# Side-chain swaps in a minibinder for an ABM domain-containing protein

The target is an ABM domain-containing protein from Micromonospora.

Target sequence: MSVITLTQFTIEPGVAGALRTRHTELVAAIRSATPGLVEARLGSVDEQTWVGIWRWDCAEHLQAARRIAPDLPETAAAFSLARAITADDVAVVDEH

Starting minibinder: QKFSKKELKRQWKEAKELYKEFEKNRGKYSKEFVKRFTKTYGEAKKLYKKAKKNKDEDLLEDFKETVRYLRGMLYAIYFFLPQ

Predicted starting complex, target first:
């Protein structure tokens, strides 16, 4: 059963371009280190509120990624742009 | 170009608060994370002292980036470290 992680970044104005670049680098680093990341989107609610929408093929792969992500320099680099972060795990129960 | 002593003090206060949070939960972190955080905090402290002594805007900017990186490391722990 696939799982979506929603990571909301609240950023200072003017750093959106850097967030986009660092998100790309983080996705590449995660995919190089661990399997199961099927899709990674970065969306914008407004200038300051951005959401990473990552779909994992199973919870086991998500948990494996969670064990290593804090040790990747790309993780800290992306998260350093946020003045606040929230996250949610969403089990996918219907998809078309 | 313009060195801000006020910004330097604000950033140093944040760095110390981040270090307090790190120390509070140190036992829960991997050895690799502890090593990286401690090294980065040491680098931040050196940059703080140099920026303060030399009133150097470029050193202040390097210090600010290092403090942001410390914050990013703790955020990564909050959202990714398994329990």
């Amino acid at each position: 059963m696939s799982v979506i992680t929603l990571t909301q970044f609240t950023i200072e104005p003017g750093v959106a371009g850097a967030l986009r670049t660092r998100h790309t680098e983080l996705v590449a680093a995660i995919r190089s280190a661990t399997p199961g990341l099927v899709e990674a989107r970065l969306g914008s609610v407004d200038e300051q509120t951005w959401v990473g929408i990552w779909r994992w093929d199973c919870a086991e792969h998500l948990q494996a990624a969670r064990r290593i992500a804090p040790d990747l320099p790309e993780t800290a680099a992306a998260f350093s742009l946020a003045r606040a972060i929230t996250a949610d795990d969403v089990a996918v129960v219907d998809e078309h | 170009q313009k060195f801000s002593k006020k910004e330097l003090k604000r950033q140093w206060k944040e760095a110390k608060e981040l270090y307090k949070e790190f120390e509070k939960n140190r036992g829960k972190y991997s050895k690799e994370f502890v090593k990286r955080f401690t090294k980065t905090y040491g680098e931040a402290k050196k940059l703080y002292k140099k920026a303060k002594k030399n009133k150097d805007e470029d050193l202040l900017e390097d210090f600010k980036e290092t403090v942001r990186y410390l914050r990013g490391m703790l955020y990564a722990i909050y959202f990714f470290l398994p329990q």

Every structure here, and every gain or loss in binding, is a computational estimate rather than a measurement.

## Y75Q + A76L

Binder Tyr75 rests against target Phe79, Arg83 and Ile85 and hydrogen-bonds to the Arg83 backbone, while binder Ala76 meets target Thr75 and Phe79. With glutamine and leucine in their places, the design is expected to be a weaker binder than the start. It has no reliable modelled placement, though leucine may be too large for alanine's space.

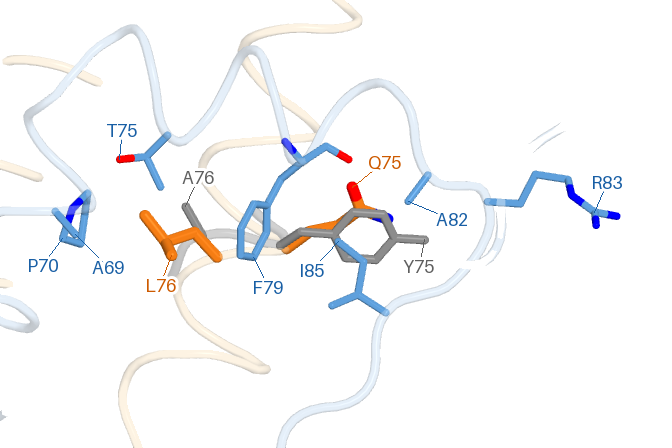
Y75Q + A76L, with old side chains in gray, new ones in orange, and target residues including Thr75, Phe79 and Ile85 in blue. Here and below, any dashes link polar atoms that lie close in one sampled model; the text counts only contacts that most of the models share.

## A76E

Binder Ala76, against target Thr75 and Phe79, now changes alone, to glutamate. A much weaker binder is expected, so the starting design stays. The binding position is uncertain, but burying a charge beside an aromatic ring is probably costly.

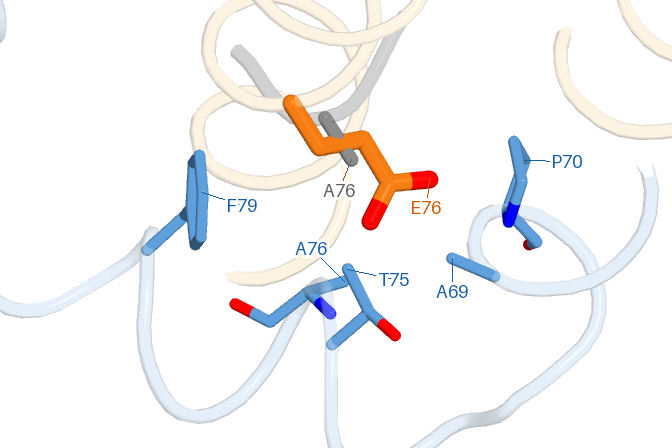
A76E near target Thr75 and Phe79.

## Y75D

Aspartate replaces binder Tyr75, which contacts target Phe79, Arg83 and Ile85. This design is expected to be a stronger binder and becomes the best so far. Asp75 only grazes target Phe79 and Ile85, the hydrogen bond is gone, and binder Ala76 loses target Thr75. These contacts do not explain the gain.

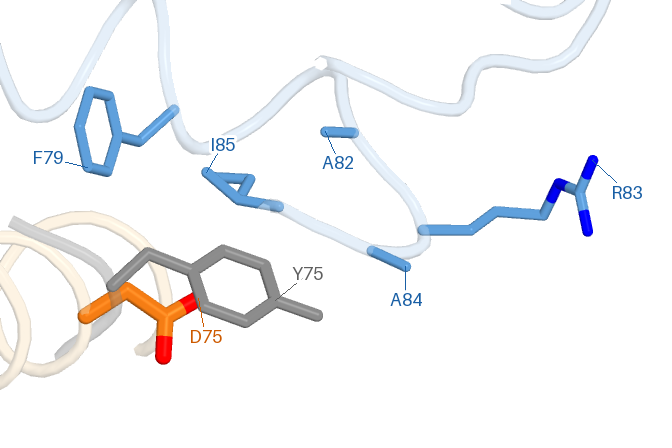
Y75D beside target Phe79, Arg83 and Ile85.

## F79G + L81G

Two binder residues become glycine: Phe79, against target Phe79, Ile85 and Thr86, and Leu81, in the loop after helix 3, against target Arg67 and Pro70. The result is expected to be a much stronger binder, and both swaps are carried forward with Y75D.

Binder Gly79 makes little contact, but the Gly81 backbone hydrogen-bonds to target Arg66. Binder Glu32, Asp75 and Ala76 settle against target Asp71, Phe79 and Thr75, respectively, while some contact with target Pro70 is lost. Less bulk may let the helix seat better, though neither swap can be credited alone.

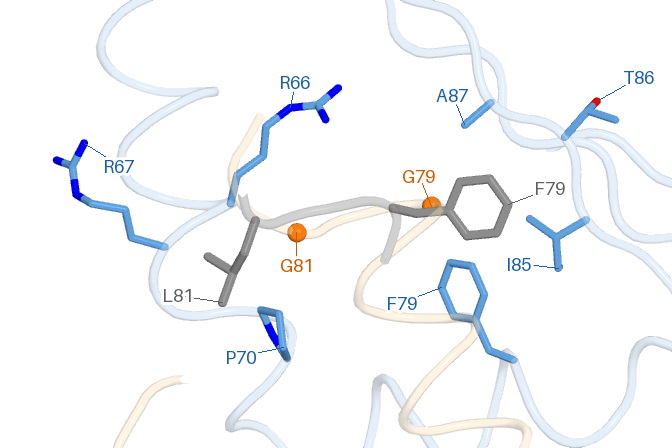
F79G + L81G among target Arg66, Pro70, Phe79 and Ile85.

## Y78F

Binder Tyr78 leans on Ile85, in a target strand, and this swap removes its hydroxyl. The design is expected to be a weaker binder than the best so far. Phenylalanine keeps the same contact, leaving the cause unclear.

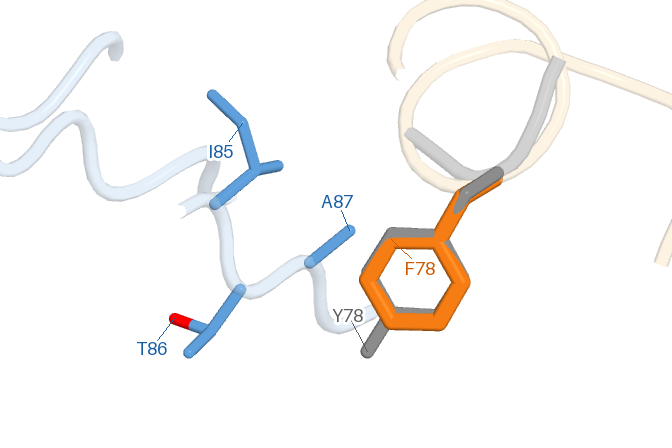
Y78F beside target Ile85, Thr86 and Ala87.

## F33Q + F80W

Binder Phe33 touches target Pro70, and binder Phe80 fills a largely nonpolar pocket formed by target Ile30, Trp54, Trp56, Ala65, Arg66, Ala69 and Phe79. Swapping in glutamine and tryptophan is expected to give a far weaker binder. No dependable complex emerges. Tryptophan may overfill the pocket, and losing the ring at binder position 33 could also matter.

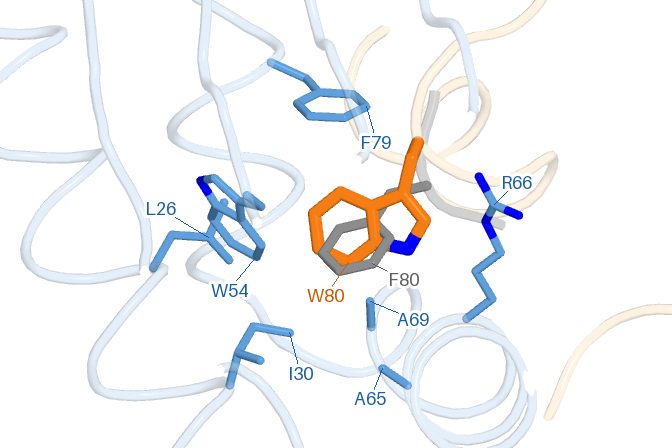
F80W among target Ile30, Trp54, Arg66 and Phe79.

## F80W + Q83W

Tryptophan replaces both the binder's pocket residue Phe80 and its terminal Gln83, which lies against target Arg66. Again, a much weaker binder is expected, with no trustworthy placement. The shared F80W swap suggests crowding, although neither design isolates it.

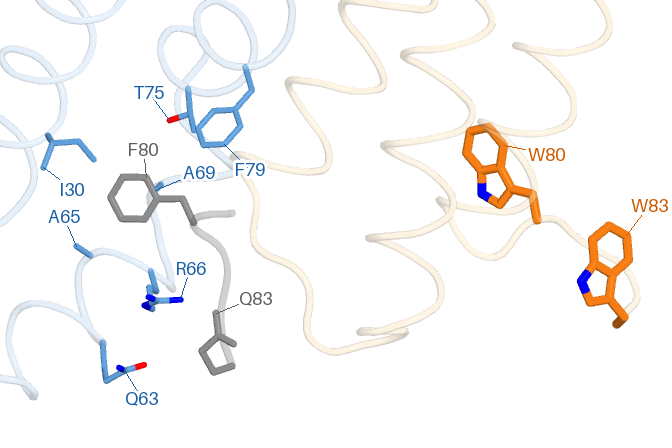
F80W + Q83W laid onto the earlier design's pose, near target Ile30, Arg66 and Phe79.

## G72H + A76I

Binder Gly72 skims target Ala76, Phe79 and Ser80, and one turn along, binder Ala76 meets target Thr75 and Phe79. With histidine and isoleucine here, the design is expected to be a far weaker binder. Its contacts cannot be assigned with confidence, but larger side chains plausibly hold the binder and target helices apart.

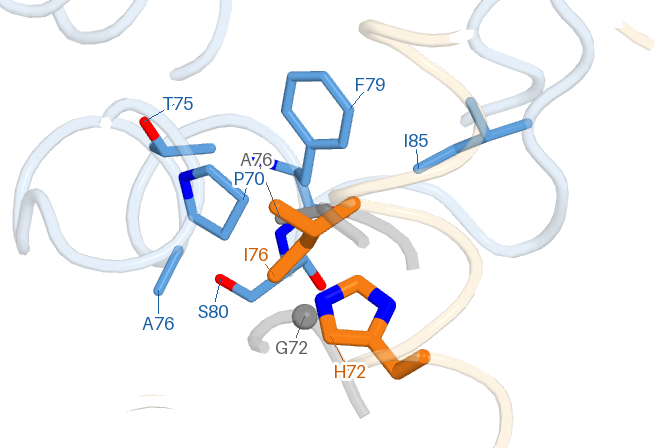
G72H + A76I facing target Thr75, Ala76, Phe79 and Ser80.

## E32N + G72Q

Asparagine replaces binder Glu32, which touches target Asp71, and glutamine replaces binder Gly72, close to target Ala76, Phe79 and Ser80. The pair is expected to make a much weaker binder. The bound arrangement is unresolved. Crowding at binder position 72 would fit, though E32N may contribute.

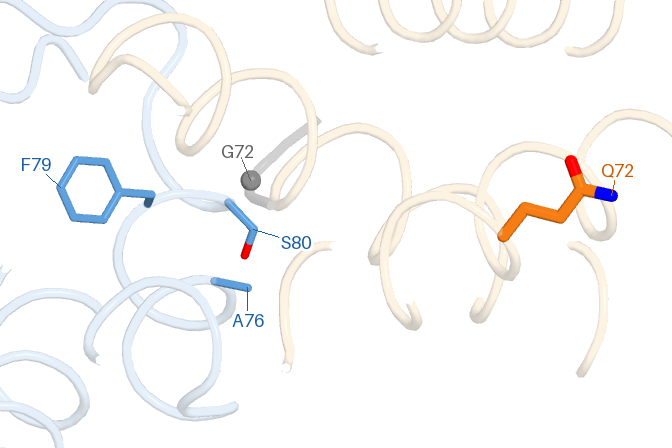
G72Q laid onto the earlier design's pose, beside target Ala76, Phe79 and Ser80.

## Y69K + F80L

Binder Tyr69 covers target Ala76 and Ala77 and hydrogen-bonds to the backbone of target Pro73. It becomes lysine, while binder Phe80 in the pocket becomes leucine. This design is expected to be a far weaker binder.

Lys69 merely brushes target Ser80. Leu80 reaches target Trp54, Ala69, Thr75 and Phe79 but misses Ile30 and Trp56. Both sites probably lose useful packing, despite a new contact between binder Tyr78 and target Thr86.

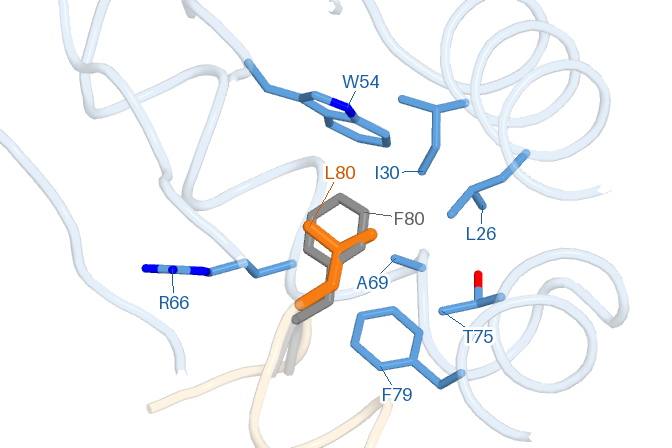
F80L among target Ile30, Trp54, Ala69 and Phe79.

## D75M + F80D

Binder Asp75, now against target Phe79 and Ile85, becomes methionine, and the pocket-filling Phe80 becomes aspartate. The expectation is a much weaker binder. The binder shifts: Met75 adds target Ala84, Asp80 only grazes target Ile85, and binder Pro82 and Gln83 leave target Arg66. A carboxylate likely suits the greasy pocket poorly.

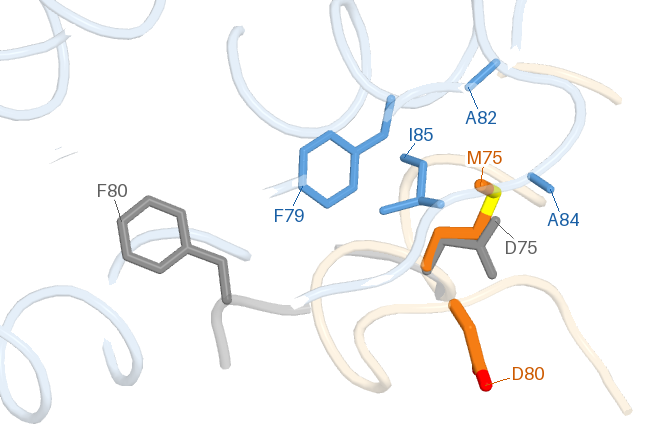
D75M + F80D near target Phe79, Ala84 and Ile85, with the old binder laid onto the new pose.

## F33N + R68H

Binder Phe33 rests on target Pro70, and binder Arg68 lightly touches target Ser80. Changing them to asparagine and histidine is expected to yield a far weaker binder. Asn33 hydrogen-bonds to target Asp71 and His68 stays marginal, while binder Tyr69 loses its bond to target Pro73. The new polar contact may not repay the loss of a ring against proline.

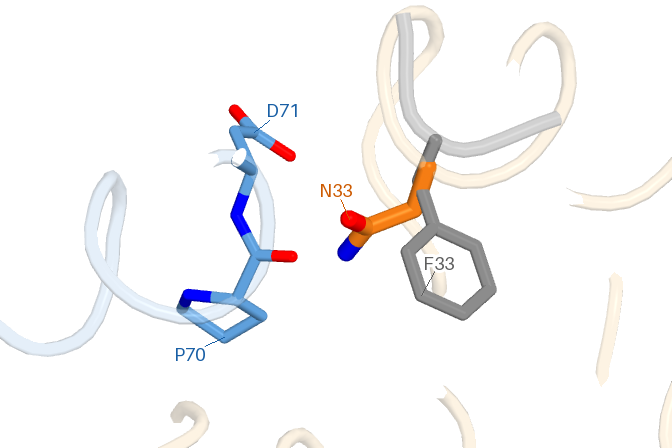
F33N beside target Pro70 and Asp71.

## R36I + Y69G

Binder Arg36 and Tyr69 hydrogen-bond to the target backbone at Asp71 and Pro73, respectively. With isoleucine and glycine instead, a much weaker binder is expected. Both bonds vanish, leaving Ile36 in faint contact with target Asp71, and Gly69 with target Ala76 and Ser80. Losing these anchors and the tyrosine ring is the likely cost.

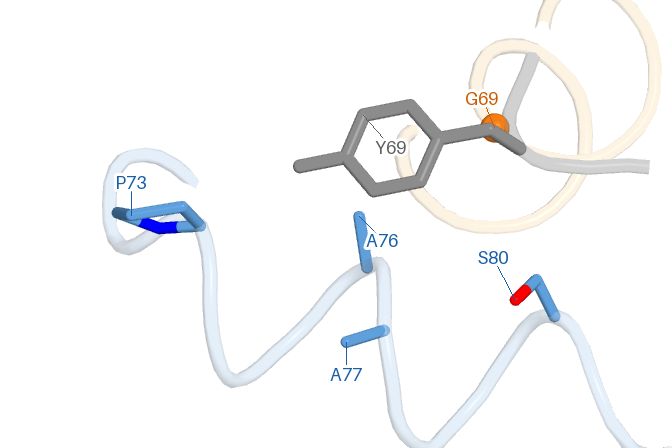
Y69G near target Pro73, Ala76 and Ala77.

## M73T + G79E

Threonine replaces binder Met73, which lies on target Ala76, and glutamate replaces binder Gly79, at the edge of target Thr7, Phe79, Ile85 and Ala87. The design is expected to be a far weaker binder and cannot be placed reliably. Charge beside that mostly nonpolar patch could be responsible, as could threonine's poor fit in helices.

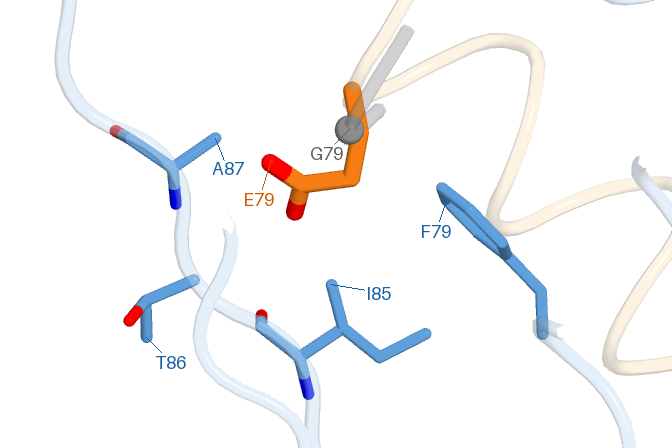
G79E near target Phe79, Ile85 and Ala87.

## E23Q + M73L

Binder Glu23, in helix 1, has no lasting target contact, while binder Met73 touches target Ala76. Glutamine and leucine here are expected to produce a much weaker binder. Gln23 still makes no steady contact and Leu73 keeps methionine's partner, but binder Tyr69 loses its bond to target Pro73. Leucine might nudge that nearby tyrosine, though the contacts hardly explain so large a drop.

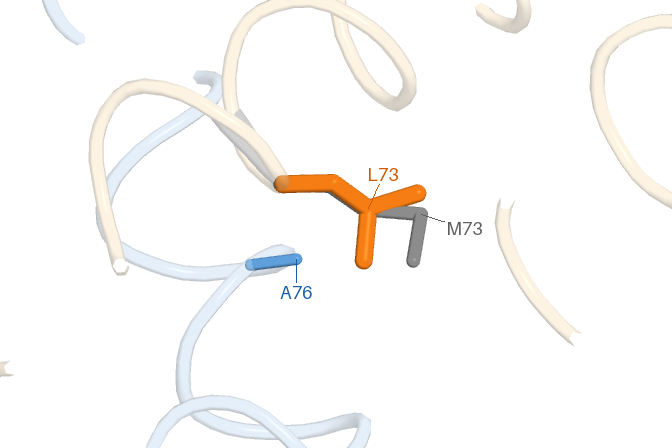
M73L beside target Ala76.

## R36M + F80H

Binder Arg36, bonded to the backbone of target Asp71, becomes methionine, and binder Phe80 in the pocket becomes histidine. A far weaker binder is expected. In the shifted complex, Met36 lies against target Asp71 and Pro73 without the hydrogen bond, and His80 leaves the pocket for target Ile85. Histidine may be too polar to replace phenylalanine there.

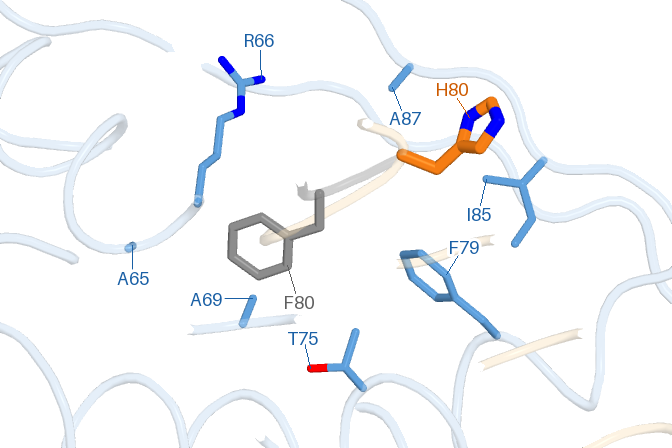
F80H with target Arg66, Ala69, Phe79 and Ile85.

## I77V + G79Y

Valine replaces binder Ile77, against target Pro70, and tyrosine replaces binder Gly79, which skims target Thr7, Phe79, Ile85 and Ala87. This design is expected to be a stronger binder and becomes the best so far.

Val77 keeps target Pro70. Tyr79 spreads over target Phe79, Ile85, Thr86 and Ala87 and hydrogen-bonds to the Ile85 backbone, while the backbone of binder Phe80 gains a bond to target Arg66. These additions seem to outweigh contacts lost by binder Glu32, Ala76 and Tyr78, although the two swaps' effects cannot be separated.

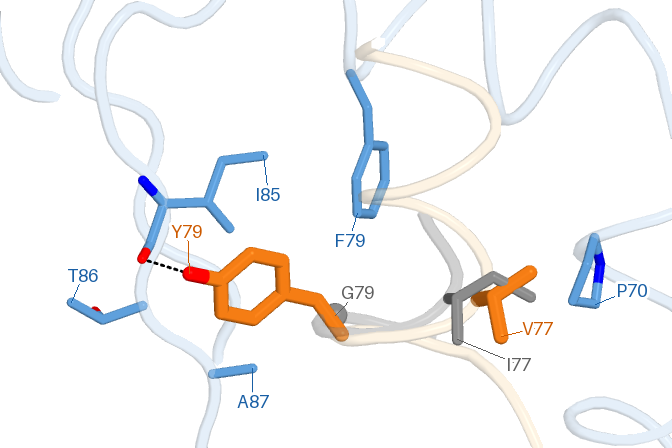
I77V + G79Y beside target Pro70, Phe79, Ile85 and Ala87.

## Y69R

Arginine takes the place of binder Tyr69, which covers target Ala76 and Ala77 and bonds to target Pro73. Compared with the best design so far, it is expected to be a weaker binder. Arg69 keeps both alanine contacts but loses the hydrogen bond and sits near target Arg22, where like charges probably repel. Binder Phe80 also loses its bond to target Arg66.

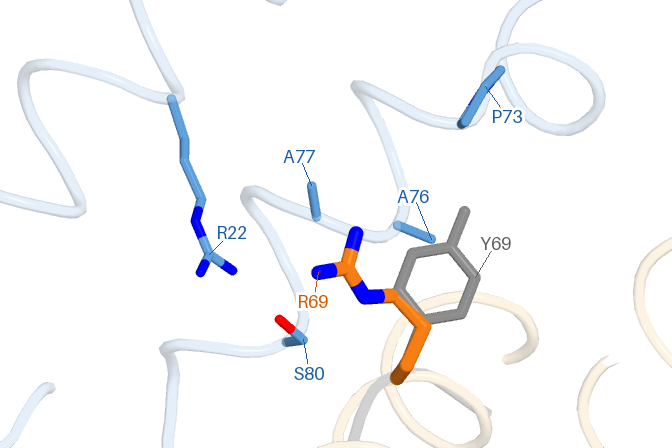
Y69R near target Arg22, Pro73, Ala76 and Ala77.

## What this target wants from a binder

The best design overall carries Y75D + I77V + F79Y + L81G and is expected to be a much stronger binder than the start.

Final sequence: QKFSKKELKRQWKEAKELYKEFEKNRGKYSKEFVKRFTKTYGEAKKLYKKAKKNKDEDLLEDFKETVRYLRGMLDAVYYFGPQ

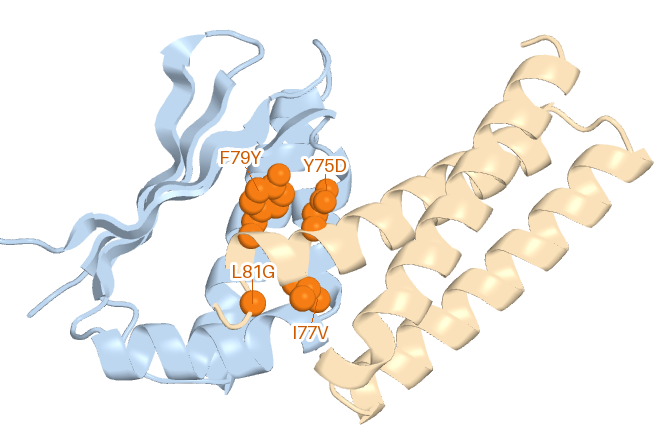
The final complex, with the target in pale blue, the binder in pale orange and side chains that differ from the start as orange spheres.

The predictions favor phenylalanine at binder position 80, in the pocket lined by target Ile30, Trp54 and Trp56. Every design replacing it fares much worse, though each carries a second swap. They also favor binder Phe33 against target Pro70, binder Met73 against target Ala76, and hydrogen bonds to the target backbone from binder Arg36, Tyr69 and Tyr79.

Around these anchors, the favored binder residues are small: Gly72, Asp75, Ala76, Val77 and Gly81. Of the swaps carried forward, only Y75D is tested alone. On the binder, the predictions argue against negative charge at 76, arginine at 69 and removing the Tyr78 hydroxyl. Paired swaps also suggest avoiding bulk at 72 and 76, and acidic side chains at 79 and 80.